Q: How does a small helical binder grip a site where exposed leucines, valines and aromatic rings lie among charged side chains and open backbone groups? That is the problem posed by the LURP-one-related protein from Chryseobacterium, whose sequence here may be a single domain.

The target reads: MEYKIVFSKNSTDIVDSSGSIIFKTVCKTYFFKRKYFVYDSTDNLLLVFQKTDFLLIFLKTKILLNNLDHSFEYKKSGLSYFLIMNDITITFRGMLVGYLRTQFIADNKIIGYINEEYEFPNNKMNITFINEDRLNQYCLILFIIATVNYWDSH

The starting 68-residue minibinder reads: GMLQDRYEELRRLVALKGNLSPDQVARLARVDAQLDDAMVKVENDLENLAAHVARFMRLIEEGKQIIQ

Modelled complex:
Amino acid sequence: MEYKIVFSKNSTDIVDSSGSIIFKTVCKTYFFKRKYFVYDSTDNLLLVFQKTDFLLIFLKTKILLNNLDHSFEYKKSGLSYFLIMNDITITFRGMLVGYLRTQFIADNKIIGYINEEYEFPNNKMNITFINEDRLNQYCLILFIIATVNYWDSH
Amino acid sequence: GMLQDRYEELRRLVALKGNLSPDQVARLARVDAQLDDAMVKVENDLENLAAHVARFMRLIEEGKQIIQ
């Protein structure tokens, strides 16, 4: 299963291999925070989260609304990002070196990865999952939450 | 934030460099682990700092209430 990011004027979208929109993410900027609204392909609101700059050093994330079919806790620890659900935790991390430098891990197994091509103004990111799994959509949600601060240059 | 931005810049530089020797790969892997640990410590210290500031502000308010 392959997905990629498409940047547009009003939104940033995750699309599948056929070009169909899976998630559409819209950012609204306020004085000291940004709110992100994630919609499905039919414009139903799925998730709202907020990024606030804490002491000008790191970003705090708060989930404001979750209309997805499972609840989760989002956590960042060090260079890793976690989406914690009842029975499983999805881990997302970029690394400096190694096999497929950006991976999704669940149950101590690589379940997906990202290939990046560094380009201006926006990097190309191709997201690949090893198997079709219900967890894949939550990996994409974690990817959105973890990386939106790099999208804001538009 | 600022620290995550510096890390992503380093990731970009390593990717654009290419042609890494096995020694460079091993050394970068060690630096990566050290950066992860350092980030955890920074995060913990900032949360502790915020807690200390909050306690200070609560004590100021408690003091004001004593003299009302």

A: Greasy surfaces need covering, while polar groups that lose their water need new partners. The binder begins with its first two helices lying across the site, reaching target loops around Leu79 and Leu96. Every structure and binding change here is a computer prediction, and none is measured.

Q: What happens to the starting design with R11H and D32F?

A: This candidate ranks far lower. Binder Arg11, in the first helix, forms a salt bridge with target Glu116 and hydrogen bonds to Thr102 and the Met95 backbone. Binder Asp32, in the second helix, pairs with target Arg93 and bonds to the Leu96 backbone. The variant has no reliable placement, so its contacts are unknown, but histidine is shorter than arginine and phenylalanine cannot form a salt bridge.

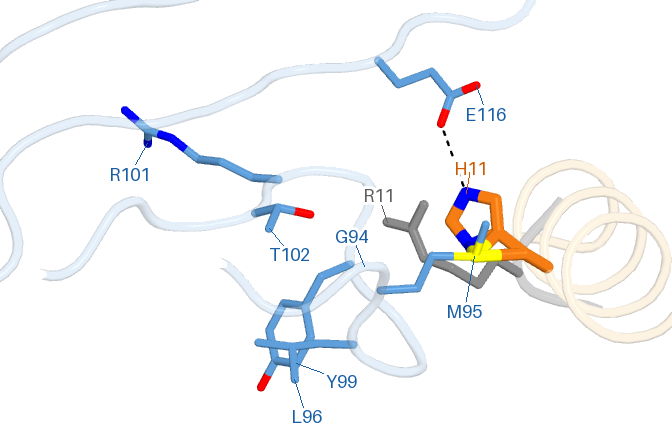
R11H is shown near target Met95, Thr102 and Glu116, with the old side chain gray, the new one orange and target residues blue. The close-ups each come from a single predicted structure, whose polar contacts are dashed; the text follows the consensus of the predictions, so the two can differ.

Q: What about Y7T with V14E?

A: Predicted affinity falls sharply, and the binding position is uncertain. Binder Tyr7 lies against target Leu79 and Leu96 and hydrogen bonds to the Gly94 backbone, while binder Val14 only grazes that loop. Threonine may cover the leucines poorly, or glutamate may be unwelcome near a greasy surface.

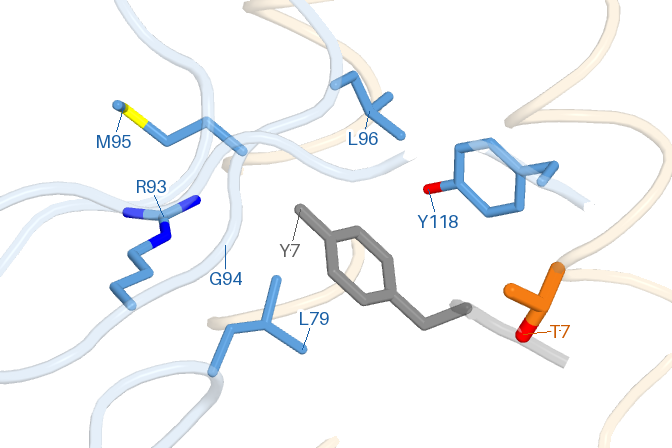
Y7T is laid onto the earlier design's pose, near target Leu79, Gly94 and Leu96.

Q: And R11N with A15G?

A: It is expected to be a much weaker binder. Asn11 still hydrogen bonds to the target's Met95 backbone and Arg101, but the links to Glu116 and Thr102 disappear. Gly15 hardly reaches target Tyr118, where alanine rested, and glycine also tends to loosen helices. Either substitution could contribute.

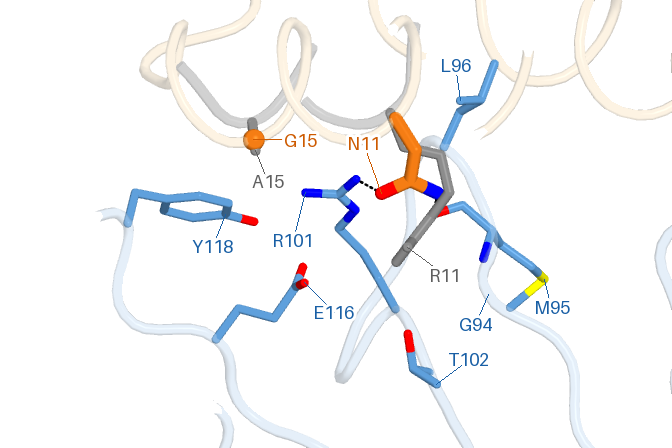
R11N and A15G are shown with target Met95, Arg101, Glu116 and Tyr118.

Q: How do R11S and M39L fare?

A: The candidate ranks lower. Ser11 bonds only to target Arg101, giving up the rest of arginine's network. In the second helix, Leu39 covers target Gly78 and Leu79 as methionine does, so position 11 is the likelier cause.

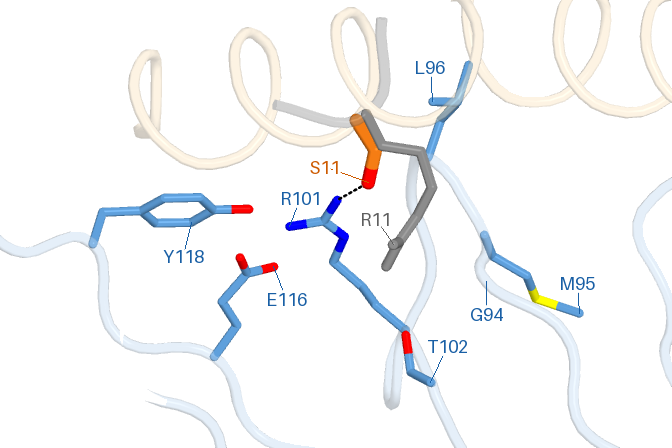
R11S is shown with target Met95, Arg101, Thr102 and Glu116.

Q: What do Y7W and D32L do?

A: Predicted affinity drops steeply, with no dependable arrangement of the complex. Tryptophan may crowd the space between target Leu79 and Leu96, and leucine cannot reproduce aspartate's pairing with target Arg93. The effects cannot be separated.

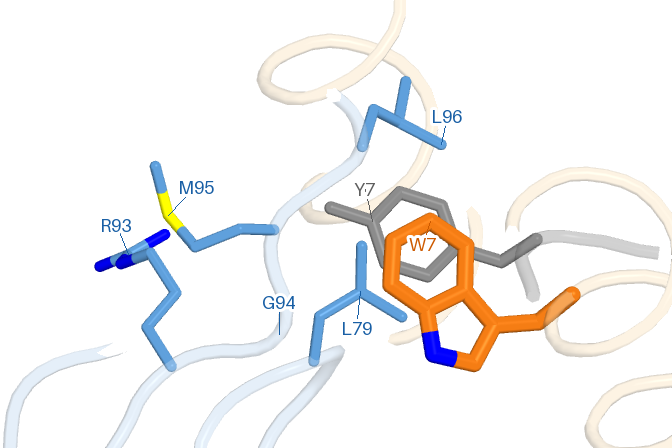
Y7W is shown with target Leu79, Gly94 and Leu96.

Q: Suppose the substitutions are D5V and D32Y.

A: A weaker binder is expected. Tyr32 lies against target Leu79, Arg93, Met95 and Leu96, but the salt bridge and the bond to the Leu96 backbone are gone. Val5 loses aspartate's faint touch with target Asn149 and Tyr150. Binder Val14 and Val31 gain contact with target Leu96, yet the added packing apparently does not make up for the lost polar bonds.

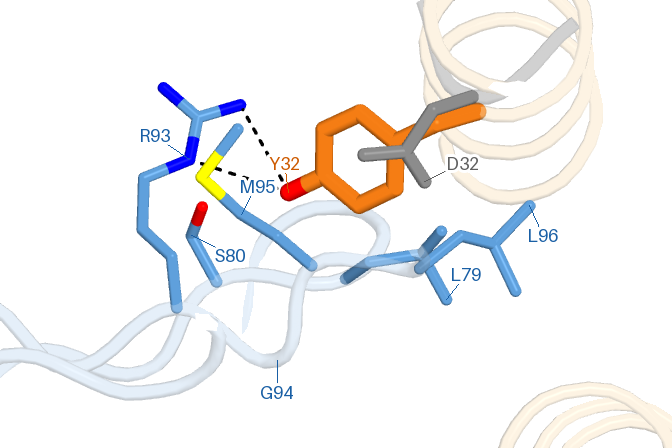
D32Y is shown with target Leu79, Arg93, Met95 and Leu96.

Q: Where does R11T with L28V rank?

A: Far below the starting design, and without a trustworthy pose. Threonine lacks arginine's reach and charge, while valine shortens the second-helix side chain that meets target Val97. Both are also branched near the backbone, which helices tend to disfavor.

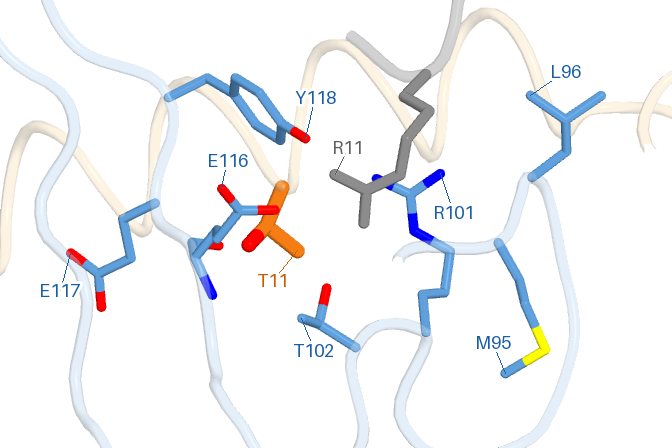
R11T is laid onto the earlier design's pose, near target Met95, Thr102 and Glu116.

Q: What comes of V25W and D32M?

A: Predicted affinity falls a long way, and the binder finds no convincing position. Tryptophan adds considerable bulk where binder Val25 meets target Val97. Methionine is flexible but offers target Arg93 no countercharge, so either could be responsible.

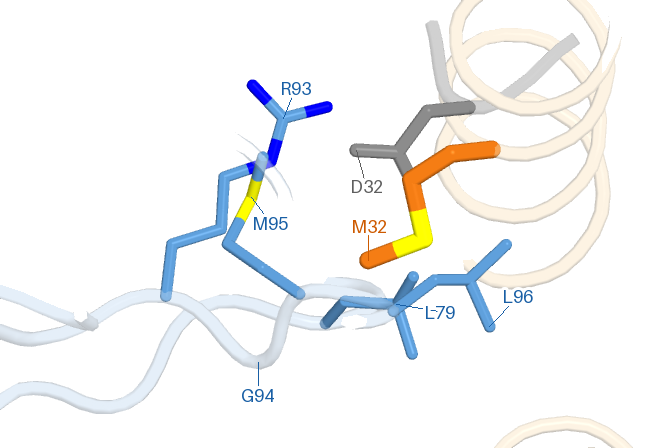
D32M is shown with target Arg93, Met95 and Leu96.

Q: And A29M with D32L?

A: This one ranks much lower, its placement unresolved. Binder Ala29 only brushes target Val97, and what methionine does there is unknown. The loss of Asp32's carboxylate, shared with several earlier candidates, is a plausible cause.

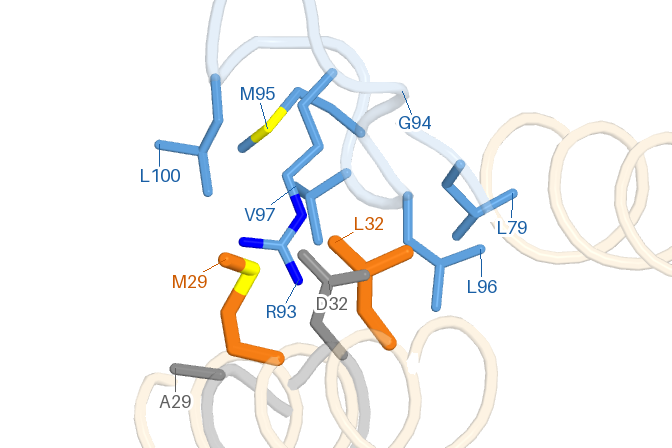
D32L and A29M are shown with target Arg93, Met95, Leu96 and Val97.

Q: What is the effect of R12K and E47A?

A: Predicted affinity is essentially unchanged, so the starting design remains the best design so far. Lys12 rests against target Tyr118 as arginine does, both having long hydrocarbon stems. Ala47, in a binder loop, gives up glutamate's salt bridge with target Lys60, which suggests that this bridge contributes little.

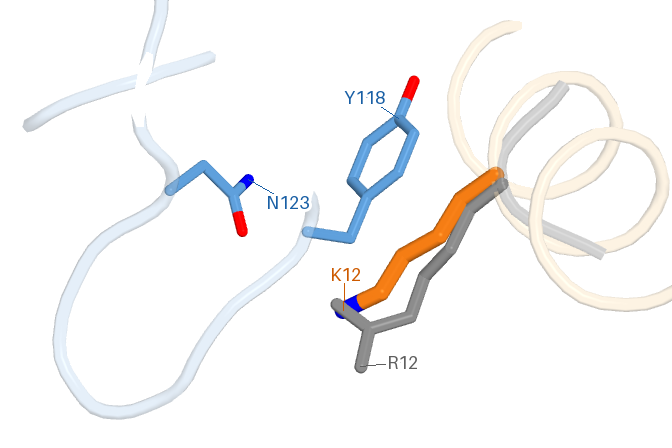
R12K is shown with target Tyr118 and Asn123.

Q: How about L10E with L16F?

A: The candidate is expected to bind more weakly. Glu10 still lies against target Leu96, but brings a charge to what was a contact between leucines. Phe16 loses leucine's hold on target Tyr118. Small gains elsewhere along the first helix apparently do not compensate.

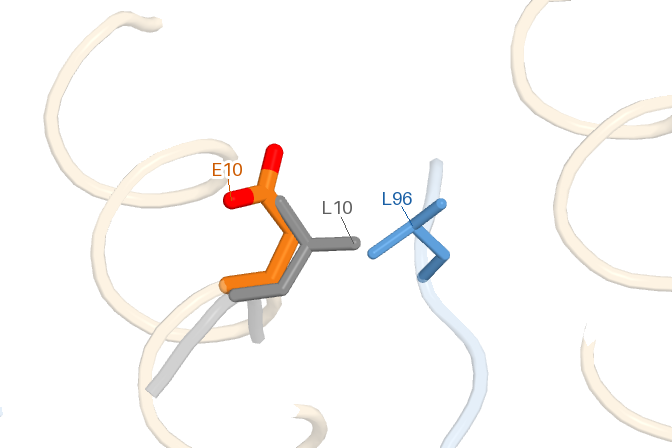
L10E is shown beside target Leu96.

Q: What follows from D5I and Y7K?

A: It ranks lower. Lys7 keeps the contact with target Leu79 and the hydrogen bond to the Gly94 backbone, but no longer covers Leu96. Ile5 only skims target Tyr150. A charge beside the target's leucines may be the cost, and keeping the Gly94 bond evidently is not enough.

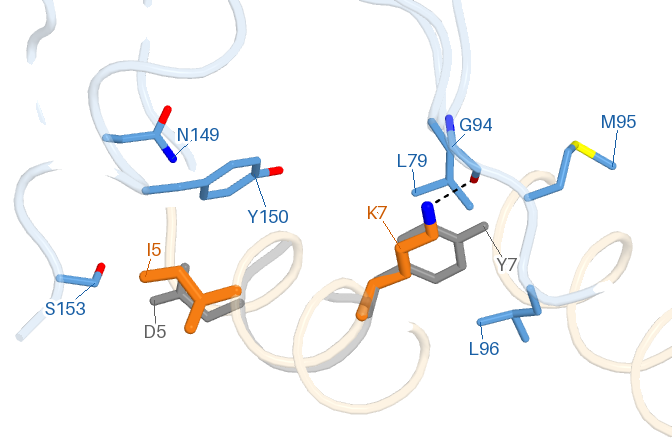
Y7K and D5I are shown with target Leu79, Gly94, Leu96 and Tyr150.

Q: What about L10Y and E47Q?

A: Predicted affinity falls markedly, and no pose can be trusted. Glutamine removes the charge facing target Lys60, but the candidate with alanine there tolerates that loss. Suspicion therefore leans toward Tyr10, whose ring may fit poorly where leucine meets target Leu96.

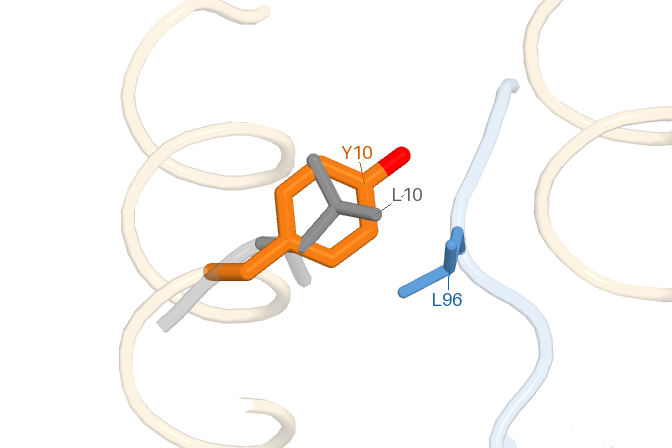
L10Y is shown beside target Leu96.

Q: How does Y7L with L28F fare?

A: It is expected to be a stronger binder, and both substitutions carry forward in the best design so far. Leu7 only lightly touches target Leu79 and Leu96 and lacks the Gly94 hydrogen bond, while Phe28 covers target Leu96 as well as Val97. Binder Gly1, Met2 and Leu3 gain backbone hydrogen bonds to target Asp53, Leu56 and Ile57, respectively. Leucine may let the first helix settle differently, though this pair does not show which substitution helps.

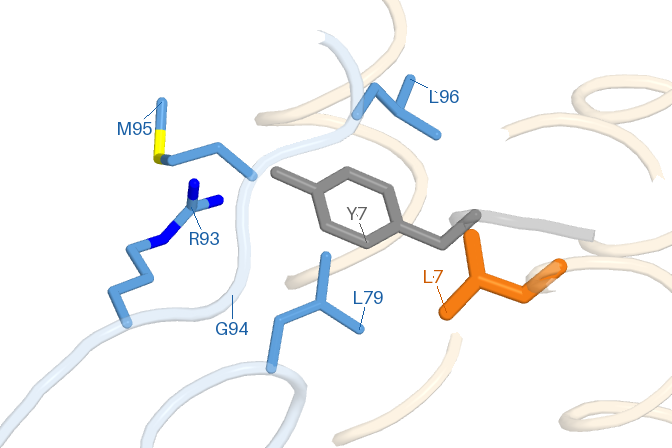
Y7L is shown with target Leu79, Gly94 and Leu96.

Q: From that design, what do F28L and A33E do?

A: Predicted affinity rises, making this the best design so far. Restored Leu28 touches only target Val97, so the phenyl ring is not needed. Binder Leu7 now sits against target Leu79, and binder Arg11 regains contact with target Gly94 and a backbone hydrogen bond with Arg101. Glu33 replaces an alanine that grazes target Arg93, but has no lasting contact itself. A general attraction to that arginine is possible, though the contacts do not establish a role for it.

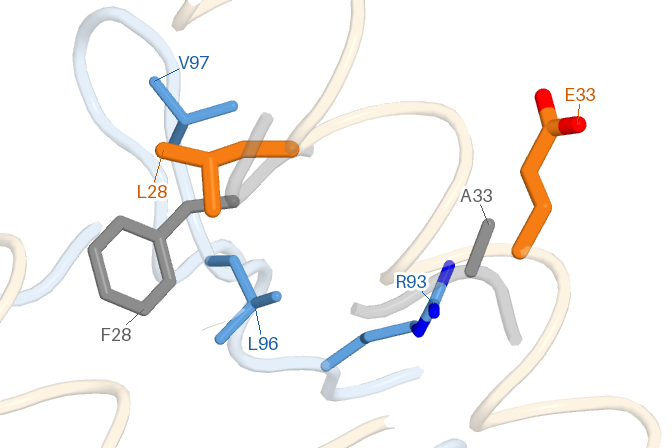
F28L and A33E are shown with target Arg93, Leu96 and Val97.

Q: With Leu7 and Glu33 retained, what about D5E and A29P?

A: The candidate ranks far lower. Glu5 loses a marginal contact with target Tyr150, and Pro29 brushes target Tyr99 instead of Val97. Binder Arg11 also loses its contacts with target Arg101. These shifts seem small for such a drop, but proline lacks the backbone NH that a helix needs and may distort the second helix.

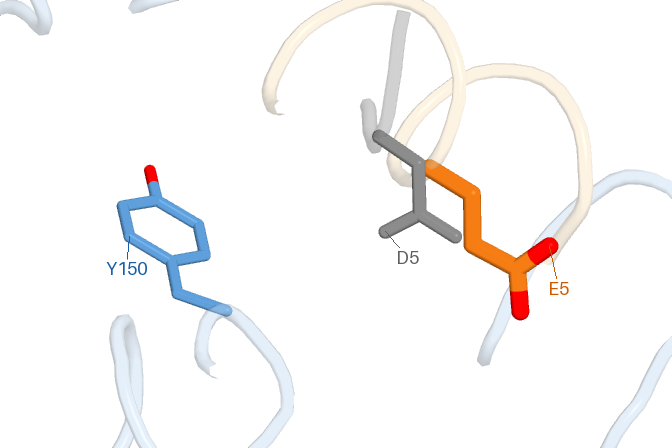
D5E is shown near target Tyr150.

Q: And R11E with D36E?

A: A far weaker binder is expected, with no settled pose. Glu11 reverses the charge that pairs with target Glu116, which probably turns attraction into repulsion. Glu36 lengthens a second-helix side chain that hydrogen bonds to the target's Leu79 backbone, and may disturb that geometry.

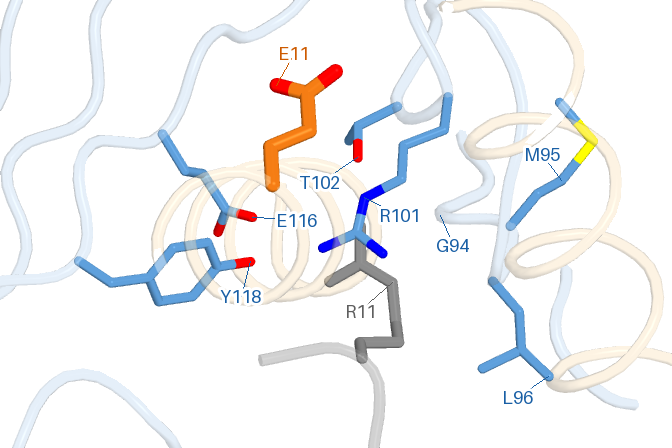
R11E is laid onto the earlier design's pose, near target Arg101, Thr102 and Glu116.

Q: What happens with A29W and M39D?

A: Predicted affinity drops heavily. Trp29 reaches target Met95 and Asp39 forms a salt bridge with target Lys76, but methionine's cover over target Leu79 is lost. Binder Arg11 also loses contact with target Gly94 and its backbone bond with Arg101. The new interactions probably do not repay the lost fit.

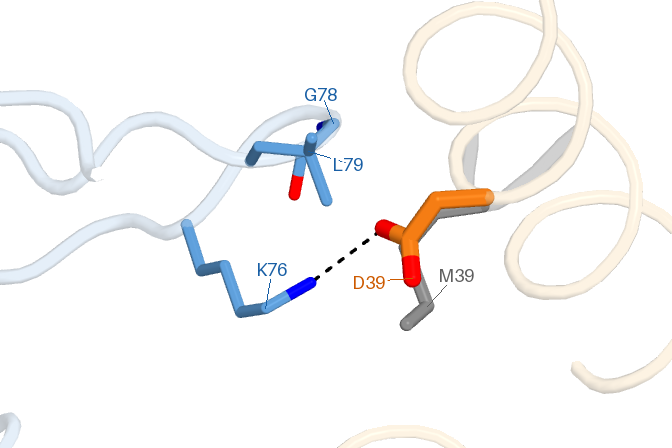
M39D is shown with target Lys76, Gly78 and Leu79.

Q: Which design is best overall?

A: The one carrying Y7L and A33E, with Leu28 restored. It ranks far higher than the start and its predicted interface is confident, though neither substitution appears alone.

Its sequence is: GMLQDRLEELRRLVALKGNLSPDQVARLARVDEQLDDAMVKVENDLENLAAHVARFMRLIEEGKQIIQ

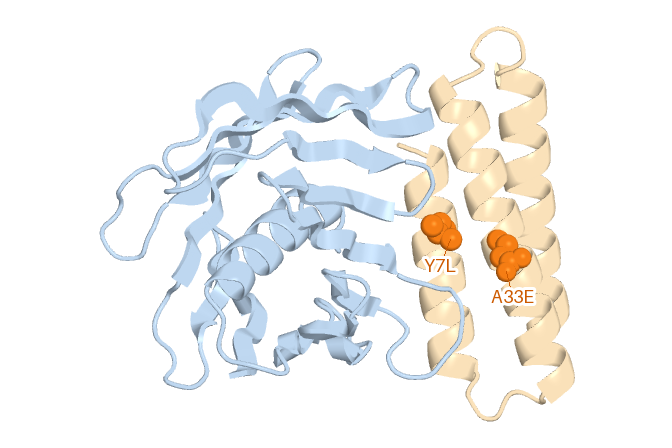
The whole final complex shows the target in pale blue, the binder in pale orange and the side chains that differ from the start as orange spheres.

Q: What does this target want from a binder?

A: The predictions favor polar anchors surrounded by moderately sized hydrophobic side chains. Binder Arg11 supplies reach and positive charge for target Glu116, Thr102 and the Met95 backbone, while binder Asp32 supplies a carboxylate for target Arg93 and the Leu96 backbone. Every candidate replacing either ranks lower, though always alongside another substitution. Binder Asp36 and Glu43 add bonds to the target's Leu79 and Gly78 backbone, and Glu43 pairs with target Lys76.

Around these, the favored binder puts Leu7 and Met39 against target Leu79, Leu10 and Val31 against target Leu96, and Val25 and Leu28 against target Val97. Its opening residues bond backbone to backbone with target Leu56 and Ile57. Binder position 12 appears to accept lysine, position 47 seems not to need its charge, and Glu33 is at least compatible.

The predictions argue against trading the anchors for extra hydrophobic contact, placing charges at binder positions 7, 10 or 39, and putting proline in the second helix. Tryptophan at binder positions 7, 25 or 29 and tyrosine at 10 also appear only in candidates that rank far lower.